Side-chain preferences of a nanobody against a Knr4/Smi1-like protein

A surface that mixes aromatic and aliphatic side chains with acidic ones poses a chemical problem: a binder must cover the nonpolar groups without stripping water from charges it cannot pair. Here a nanobody (VHH) faces such a site on a Knr4/Smi1-like domain-containing protein from Bacteroidota. All structures and binding effects are computational predictions, with no experimental measurements behind them.

Target sequence: MTEFTLKWRFTEEEYDCLPEQHLNEFKPLDKVGAEFLADFLSDCKVHSKLPFKNGMFRNLDKAKILENNDKEITKWLYQRTIPFEKEVFLSWDGNNGMITKWKFVVKYWNSIFYGGADDLTVFDQSLEWILFFFHEDEIHFGTNKNYEPIAEFDEEWFVI

Starting nanobody: AVQLQASGGGFVQPGGSLRLSCAASGFTDPLSIDGWFRQAPGKEREFVSAIGRIPEKTYYADSVKGRFTISRDNSKNTVYLQMNSLRAEDTATYYCARNLRFYVNGLLTPSGYDVWGQGTQVTVSS

Predicted complex (target, then binder):
Amino acid sequence: MTEFTLKWRFTEEEYDCLPEQHLNEFKPLDKVGAEFLADFLSDCKVHSKLPFKNGMFRNLDKAKILENNDKEITKWLYQRTIPFEKEVFLSWDGNNGMITKWKFVVKYWNSIFYGGADDLTVFDQSLEWILFFFHEDEIHFGTNKNYEPIAEFDEEWFVI
Amino acid sequence: AVQLQASGGGFVQPGGSLRLSCAASGFTDPLSIDGWFRQAPGKEREFVSAIGRIPEKTYYADSVKGRFTISRDNSKNTVYLQMNSLRAEDTATYYCARNLRFYVNGLLTPSGYDVWGQGTQVTVSS
């Protein structure tokens, strides 16, 4: 974390400071790694059309970030049926990438994505889904798997 | 499981050329990165070159830039290292390696790689 350009989002008093044990699960990529991840997305033309290249995913869903709907967004993310312990890749740009667990994306999305400033792409090694946070406060989910969102939201799994 | 087999080492005079091959068996993840490393007697294993699959981006140690070329034949699931203008200091056991998890920190160091082939000896001498 000490060399991560966006570290201030997680450690500074003016922002949501994460507990140390959760912060230790945020693993910034070095410059070579961040560039590789961004180049992978570009080479696959993931965002050649927004939110995704036409026809890339069979199933699409989206959410709108509003001033007072943070819990609804957390619930929406929880409902994506991604395993909570799954390692996921985060790419903001060619200089900024990170690996963490899906549960921390769900719990801390509003520290990970800063509206108006960021575009953020989240995916895992399966390459079967992509989550895209768009700077105009939209979140887009694409998948080629058949899935149904989890209907229930268990707030207790957020306990440290 | 992924297994790697390096081959193509040998004895060559300074200025000569060799081509190393690393044949892989098993599943190849589109995010995987293949690397070549080398180790001379009494020295630590050092980075030589790497190639990504998507993108097909290549990386070289400064000591080999312009002389070595990494490439891949996807139909044969094989990575090559073309070594030209060989020098005595290129003498080493050469190892191919693959990163199985997408975790590209340390791509230019041995710690970034999960699977290793057996070494192939390259000896450059008059």

Numbering is sequential along each chain and follows no antibody scheme. Residues belong to the nanobody unless identified as the target's. Each candidate is made from, and compared with, the incumbent, the best design so far.

Candidate 1 combines G52Y and P55Y in CDR2 with N105Y in CDR3. G52 grazes target F36, P55 rests against target D39, F40 and D43, and N105 hydrogen-bonds to the target backbone at P28 and D30. Predicted binding is far weaker, and no reliable pose emerges. Three bulky rings may crowd the interface, but their effects cannot be separated.

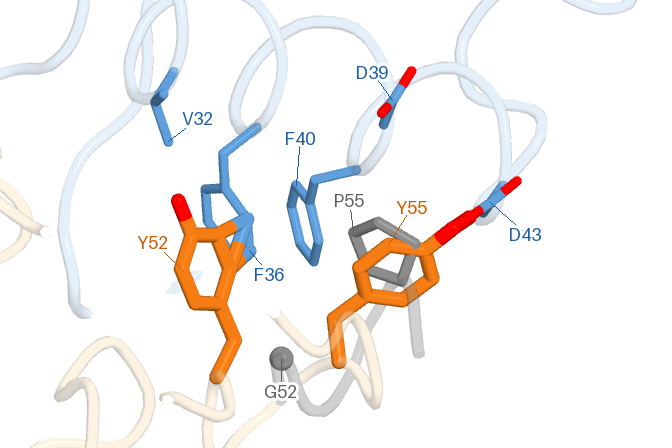
P55Y and G52Y near target V32, F36, D39, F40 and D43, with old side chains gray, new ones orange and target residues blue. Throughout, dashed lines are the polar contacts of just the one model drawn; a bond that most other predictions lack is treated as absent in the text.

Candidate 2 carries D29N in CDR1 with G52L and K57N in CDR2. D29 hydrogen-bonds to target Q125, G52 lies by target F36, and K57 forms salt bridges with target E35 and D39. The variant ranks far lower and cannot be placed with confidence. Losing a positive charge beside two carboxylates is a plausible cost, as is added bulk at position 52.

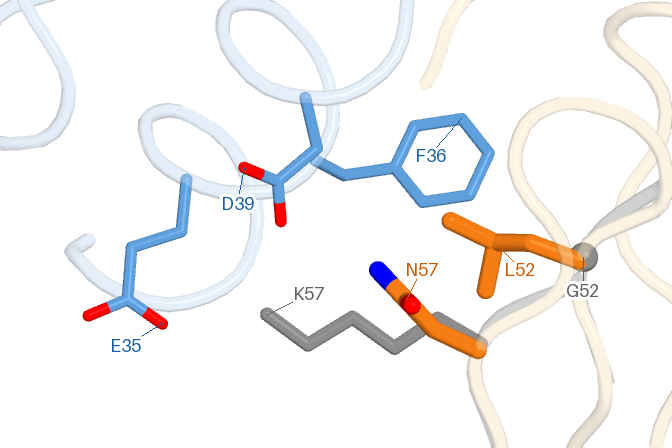
K57N and G52L overlaid on the incumbent's pose, with target E35, F36 and D39.

In candidate 3, L31D replaces a CDR1 leucine lying against target F40 and L127, I54Y changes a CDR2 contact with target F40 and D43, and N105H removes the amide that bonds to the target backbone. Together they are predicted to diminish binding greatly, leaving the pose uncertain. A carboxylate facing nonpolar side chains is one likely liability.

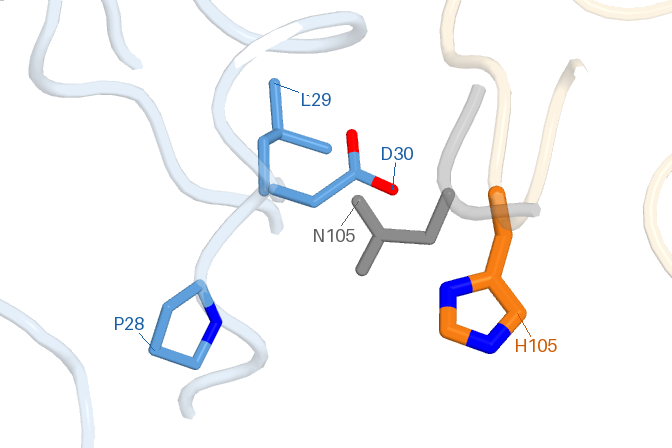
N105H superimposed on the incumbent's pose, beside target P28, L29 and D30.

Candidate 4 introduces L31V and I33L in CDR1 and F102P in CDR3. L31 meets target F40 and L127, I33 meets target F36, and F102 covers target F36, L37 and F89. Predicted binding is much weaker, with no dependable pose. Proline could distort CDR3 and the shorter valine could leave a gap, though neither is tested alone.

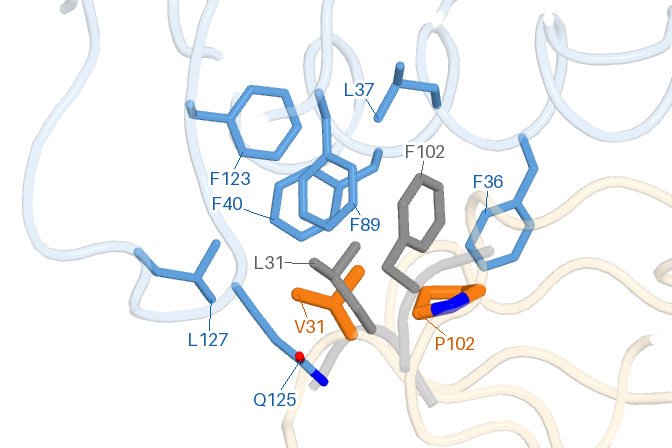
L31V and F102P among target F36, L37, F40, F89 and L127.

Candidate 5 makes one mutation, G106H, at a CDR3 glycine whose backbone hydrogen-bonds to target D30. It ranks about level with the incumbent and is not kept. The bond persists, and V104 gains contact with target F36. A bond made through the main chain probably places few demands on the side chain.

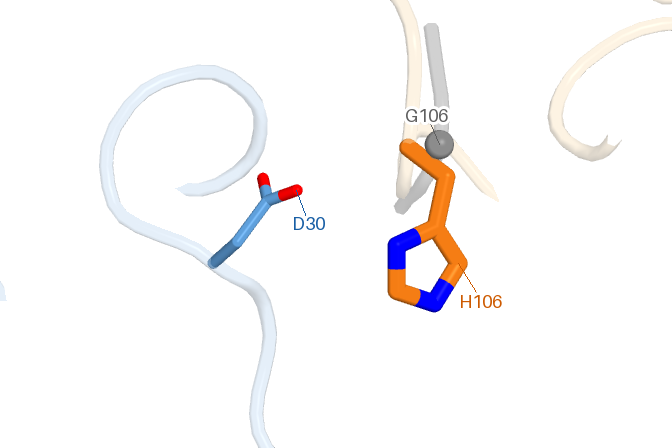
G106H beside target D30.

Candidate 6 joins P55L, F102M and G106E, altering the proline against target D39, F40 and D43, the ring over target F36, L37 and F89, and the glycine bonded to target D30. It ranks much lower, and its contacts cannot be assigned reliably. Possible causes include a looser CDR2 loop and repulsion between the new glutamate and target D30.

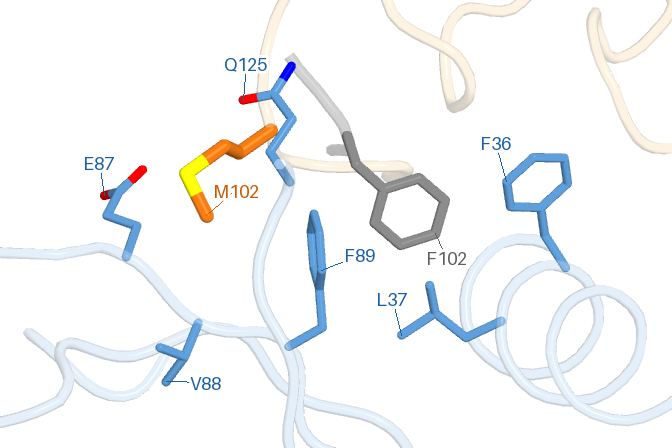
F102M with target F36, L37, E87, F89 and Q125.

Candidate 7, R101E, reverses the charge of a CDR3 arginine that pairs with target E87. Predicted binding is essentially unchanged, so the incumbent stays. E101 lies against target Q125, and L100 loses its backbone hydrogen bond to that residue. Meanwhile F102 reaches target E87, and V104 reaches target L29 and F36. The salt bridge may be worth little, or the added packing may offset its loss.

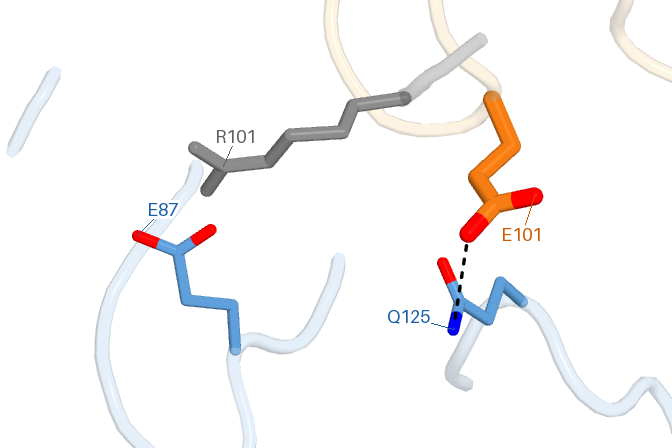
R101E near target E87 and Q125.

Candidate 8 carries only P55N, at the proline resting on target D39, F40 and D43. This mutation is predicted to diminish binding. N55 keeps only the contact with target D43, which neighboring I54 no longer touches. Proline's compact, rigid ring probably fits this helix and steadies the loop, a reading consistent with the combinations containing P55Y and P55L.

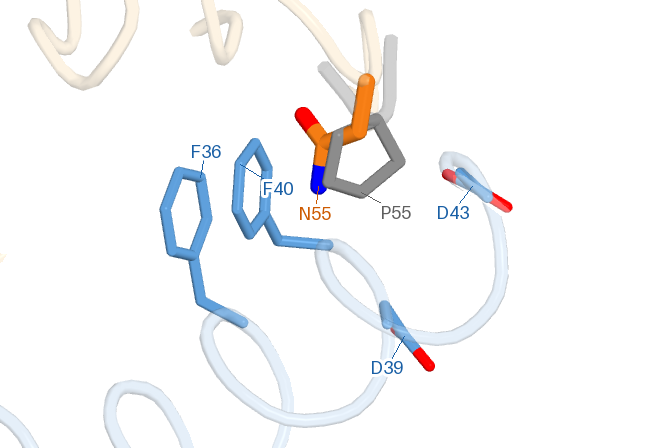
P55N beside target F36, D39, F40 and D43.

Candidate 9 combines D29L, G52V and Y59K. D29 bonds to target Q125, G52 skims target F36, and Y59 in CDR2 leans on target V32. Predicted binding is far weaker, without a trustworthy pose. Losing the hydrogen bond or the aromatic contact could contribute. Tyrosine, leucine and valine at position 52 all accompany large losses, which suggests limited room without establishing it.

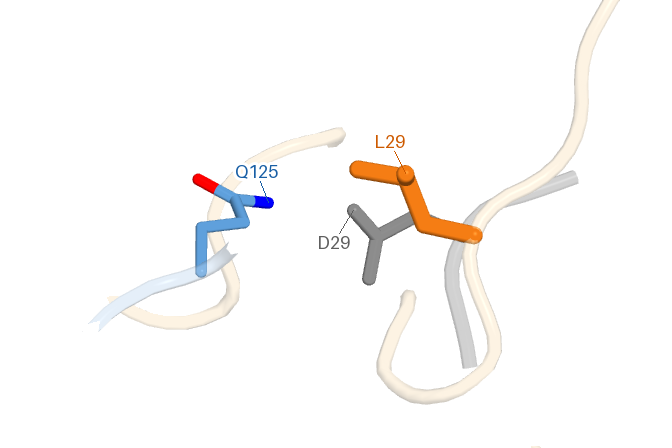
D29L placed on the incumbent's pose, next to target Q125.

Candidate 10 contains P30A, I54R and N99D. P30 in CDR1 touches target L127, I54 touches target F40 and D43, and N99 in CDR3 has no persistent target contact. The ranking hardly moves, and none of the mutations is retained. R54 keeps the old contacts, reaches target C44 and forms a salt bridge with target D43, while A30 only brushes target L127 and D99 remains unengaged. A gain at position 54 may cancel a loss at 30.

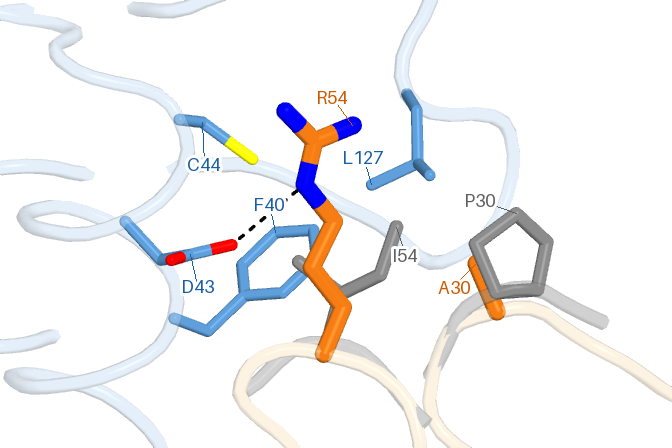
I54R and P30A with target F40, D43, C44 and L127.

Candidate 11 groups N99D, R101E and L107I in CDR3, where N99 has no steady partner, R101 pairs with target E87, and L107 contacts target V32. It ranks lower. I107 touches target V32 and F36, but E101 scarcely reaches target Q125, D29 loses its hydrogen bond there, and N105 loses packing against target D30. N99D and R101E each appear in a neutral candidate, so the cost may come from isoleucine's branching or from combining two new acids against an acidic target.

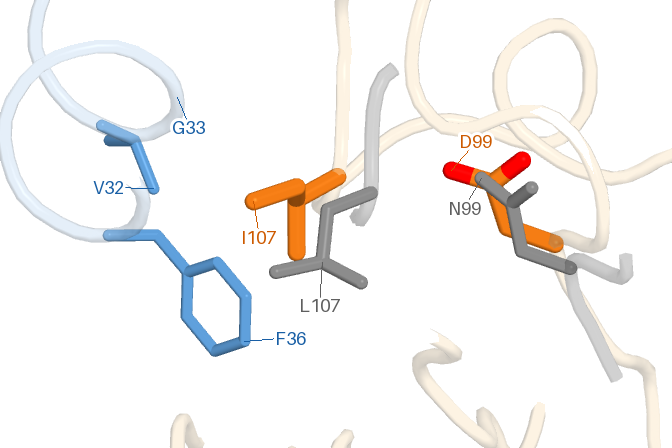
L107I and N99D, shown with target V32, G33 and F36.

Candidate 12, R101Y, puts a neutral ring in place of the arginine paired with target E87. Predicted binding stays about the same, and the starting design remains the incumbent. Y101 contacts target F89 and hydrogen-bonds to target Q125, and V104 reaches target L29. However, L100 loses its bond to target Q125 and Y103 leaves target I99. The loop appears to trade contacts without net benefit.

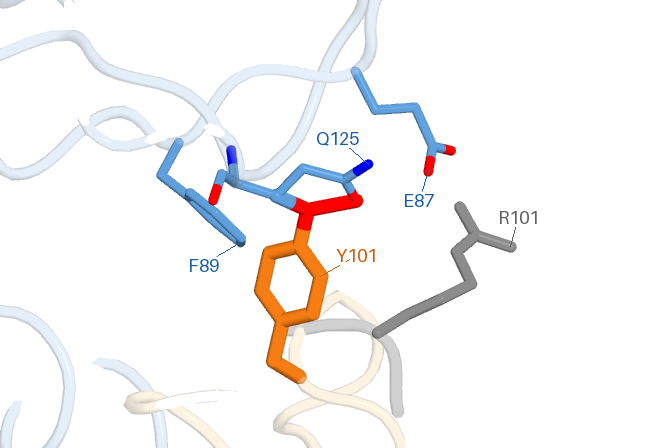
R101Y near target E87, F89 and Q125.

Candidate 13 makes D29H, at the CDR1 aspartate that touches and hydrogen-bonds to target Q125. The mutation is predicted to boost binding, and this design becomes the incumbent. H29 bonds to the backbone of target Q125 and lies against target L127. Elsewhere, V104 gains target L29 and L100 loses its bond to target Q125. Histidine probably helps by combining hydrogen bonding with a flat packing surface while removing a negative charge.

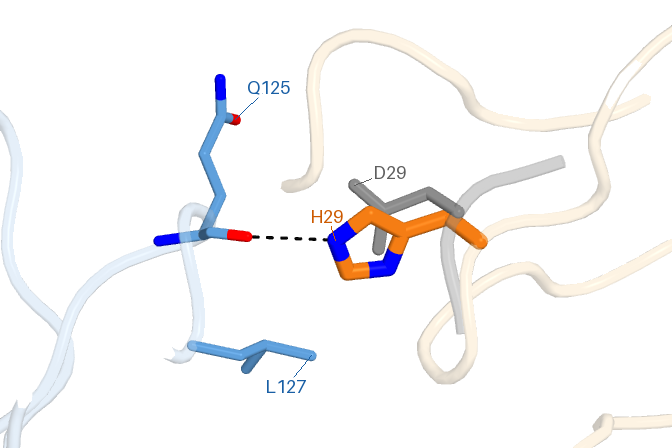
D29H beside target Q125 and L127.

Candidate 14 adds I33L, I54H and F102L. In the incumbent, I33 contacts target F36, I54 contacts target F40 and D43, and F102 now sits against target F89 and Q125. Predicted binding is stronger, and all three mutations are carried forward. L33 keeps target F36, H54 keeps target F40 and L102 keeps target Q125. L31 and L107 gain target F36, and V104 gains target I99, whereas P55, K57 and Y59 lose their links to target F40, E35 and V32, respectively. Repacking around the nonpolar patch may explain the gain, but no single mutation can be credited. Evidently position 102 need not be aromatic in this setting.

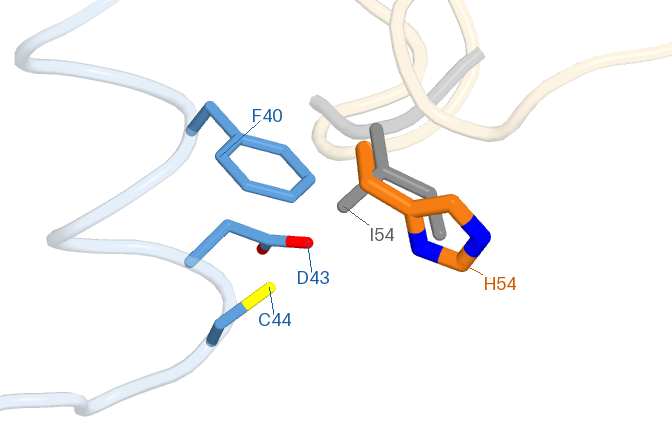
I54H with target F40, D43 and C44.

Candidate 15, V104F, enlarges a CDR3 valine surrounded by target L29, G33, F36, L37, F89 and I99. It ranks higher and takes over as incumbent. F104 touches the same target residues except G33, and L31 loses contact with target F36. Since it gains no new partner, the likely benefit is fuller occupation of the same hydrophobic pocket.

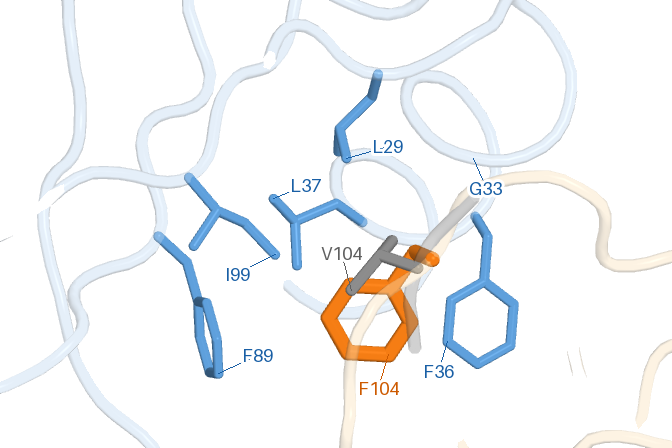
V104F amid target L29, G33, F36, L37, F89 and I99.

Candidate 16, Y59V, shortens a tyrosine that now only brushes target V32 and F36. Predicted binding is weaker, so the tyrosine stays. V59 makes no lasting target contact, and F104 loses target I99. The ring's faint contacts hardly explain the result; it may instead support neighboring parts of the nanobody.

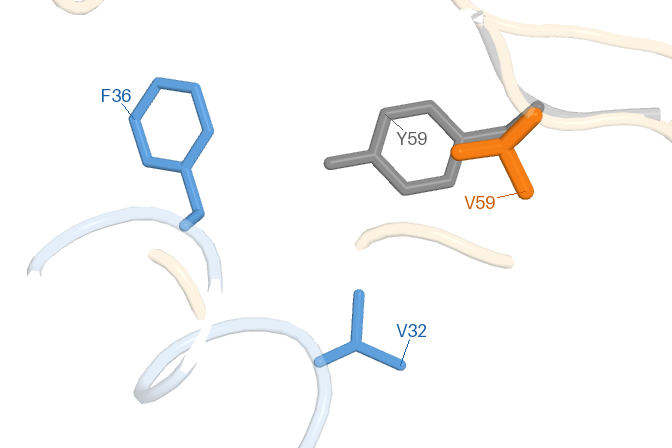
Y59V near target V32 and F36.

The best design overall is candidate 15, which carries D29H, I33L, I54H, F102L and V104F. It ranks far higher than the start, and its interface is predicted with confidence.

Final nanobody: AVQLQASGGGFVQPGGSLRLSCAASGFTHPLSLDGWFRQAPGKEREFVSAIGRHPEKTYYADSVKGRFTISRDNSKNTVYLQMNSLRAEDTATYYCARNLRLYFNGLLTPSGYDVWGQGTQVTVSS

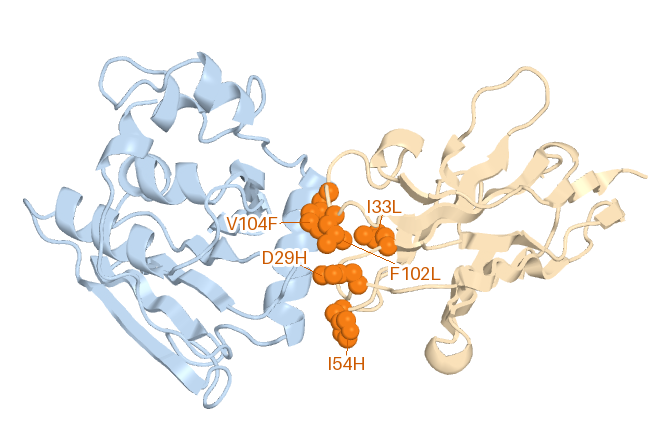
The whole final complex, with the target pale blue, the nanobody pale orange and side chains that differ from the start as orange spheres.

The predictions favor a hydrophobic center with polar contacts around it. Phenylalanine at 104 occupies the pocket lined by target L29, F36, L37, F89 and I99, while leucines at 31, 33, 102, 107 and 108 together cover target V32, F36, F40 and F89, and H54 rests on target F40. At the margins, histidine at 29 bonds to the backbone of target Q125 and, with P30, covers target L127. Proline suits position 55 against target D39 and D43, and tyrosine is preferred to valine at 59. The final model also pairs K57 with target E35 and D39 and anchors N105 and G106 by hydrogen bonds to the target's P28–D30 loop.

Position 101 tolerates varied chemistry, and 106 accepts histidine. The predictions argue against replacing P55 or shrinking Y59. More tentatively, because these changes occur only in combinations, they disfavor bulk at 52, an acid at 31, proline at 102, rings at 105, loss of the positive charge at 57, and accumulating negative charge against this acidic surface.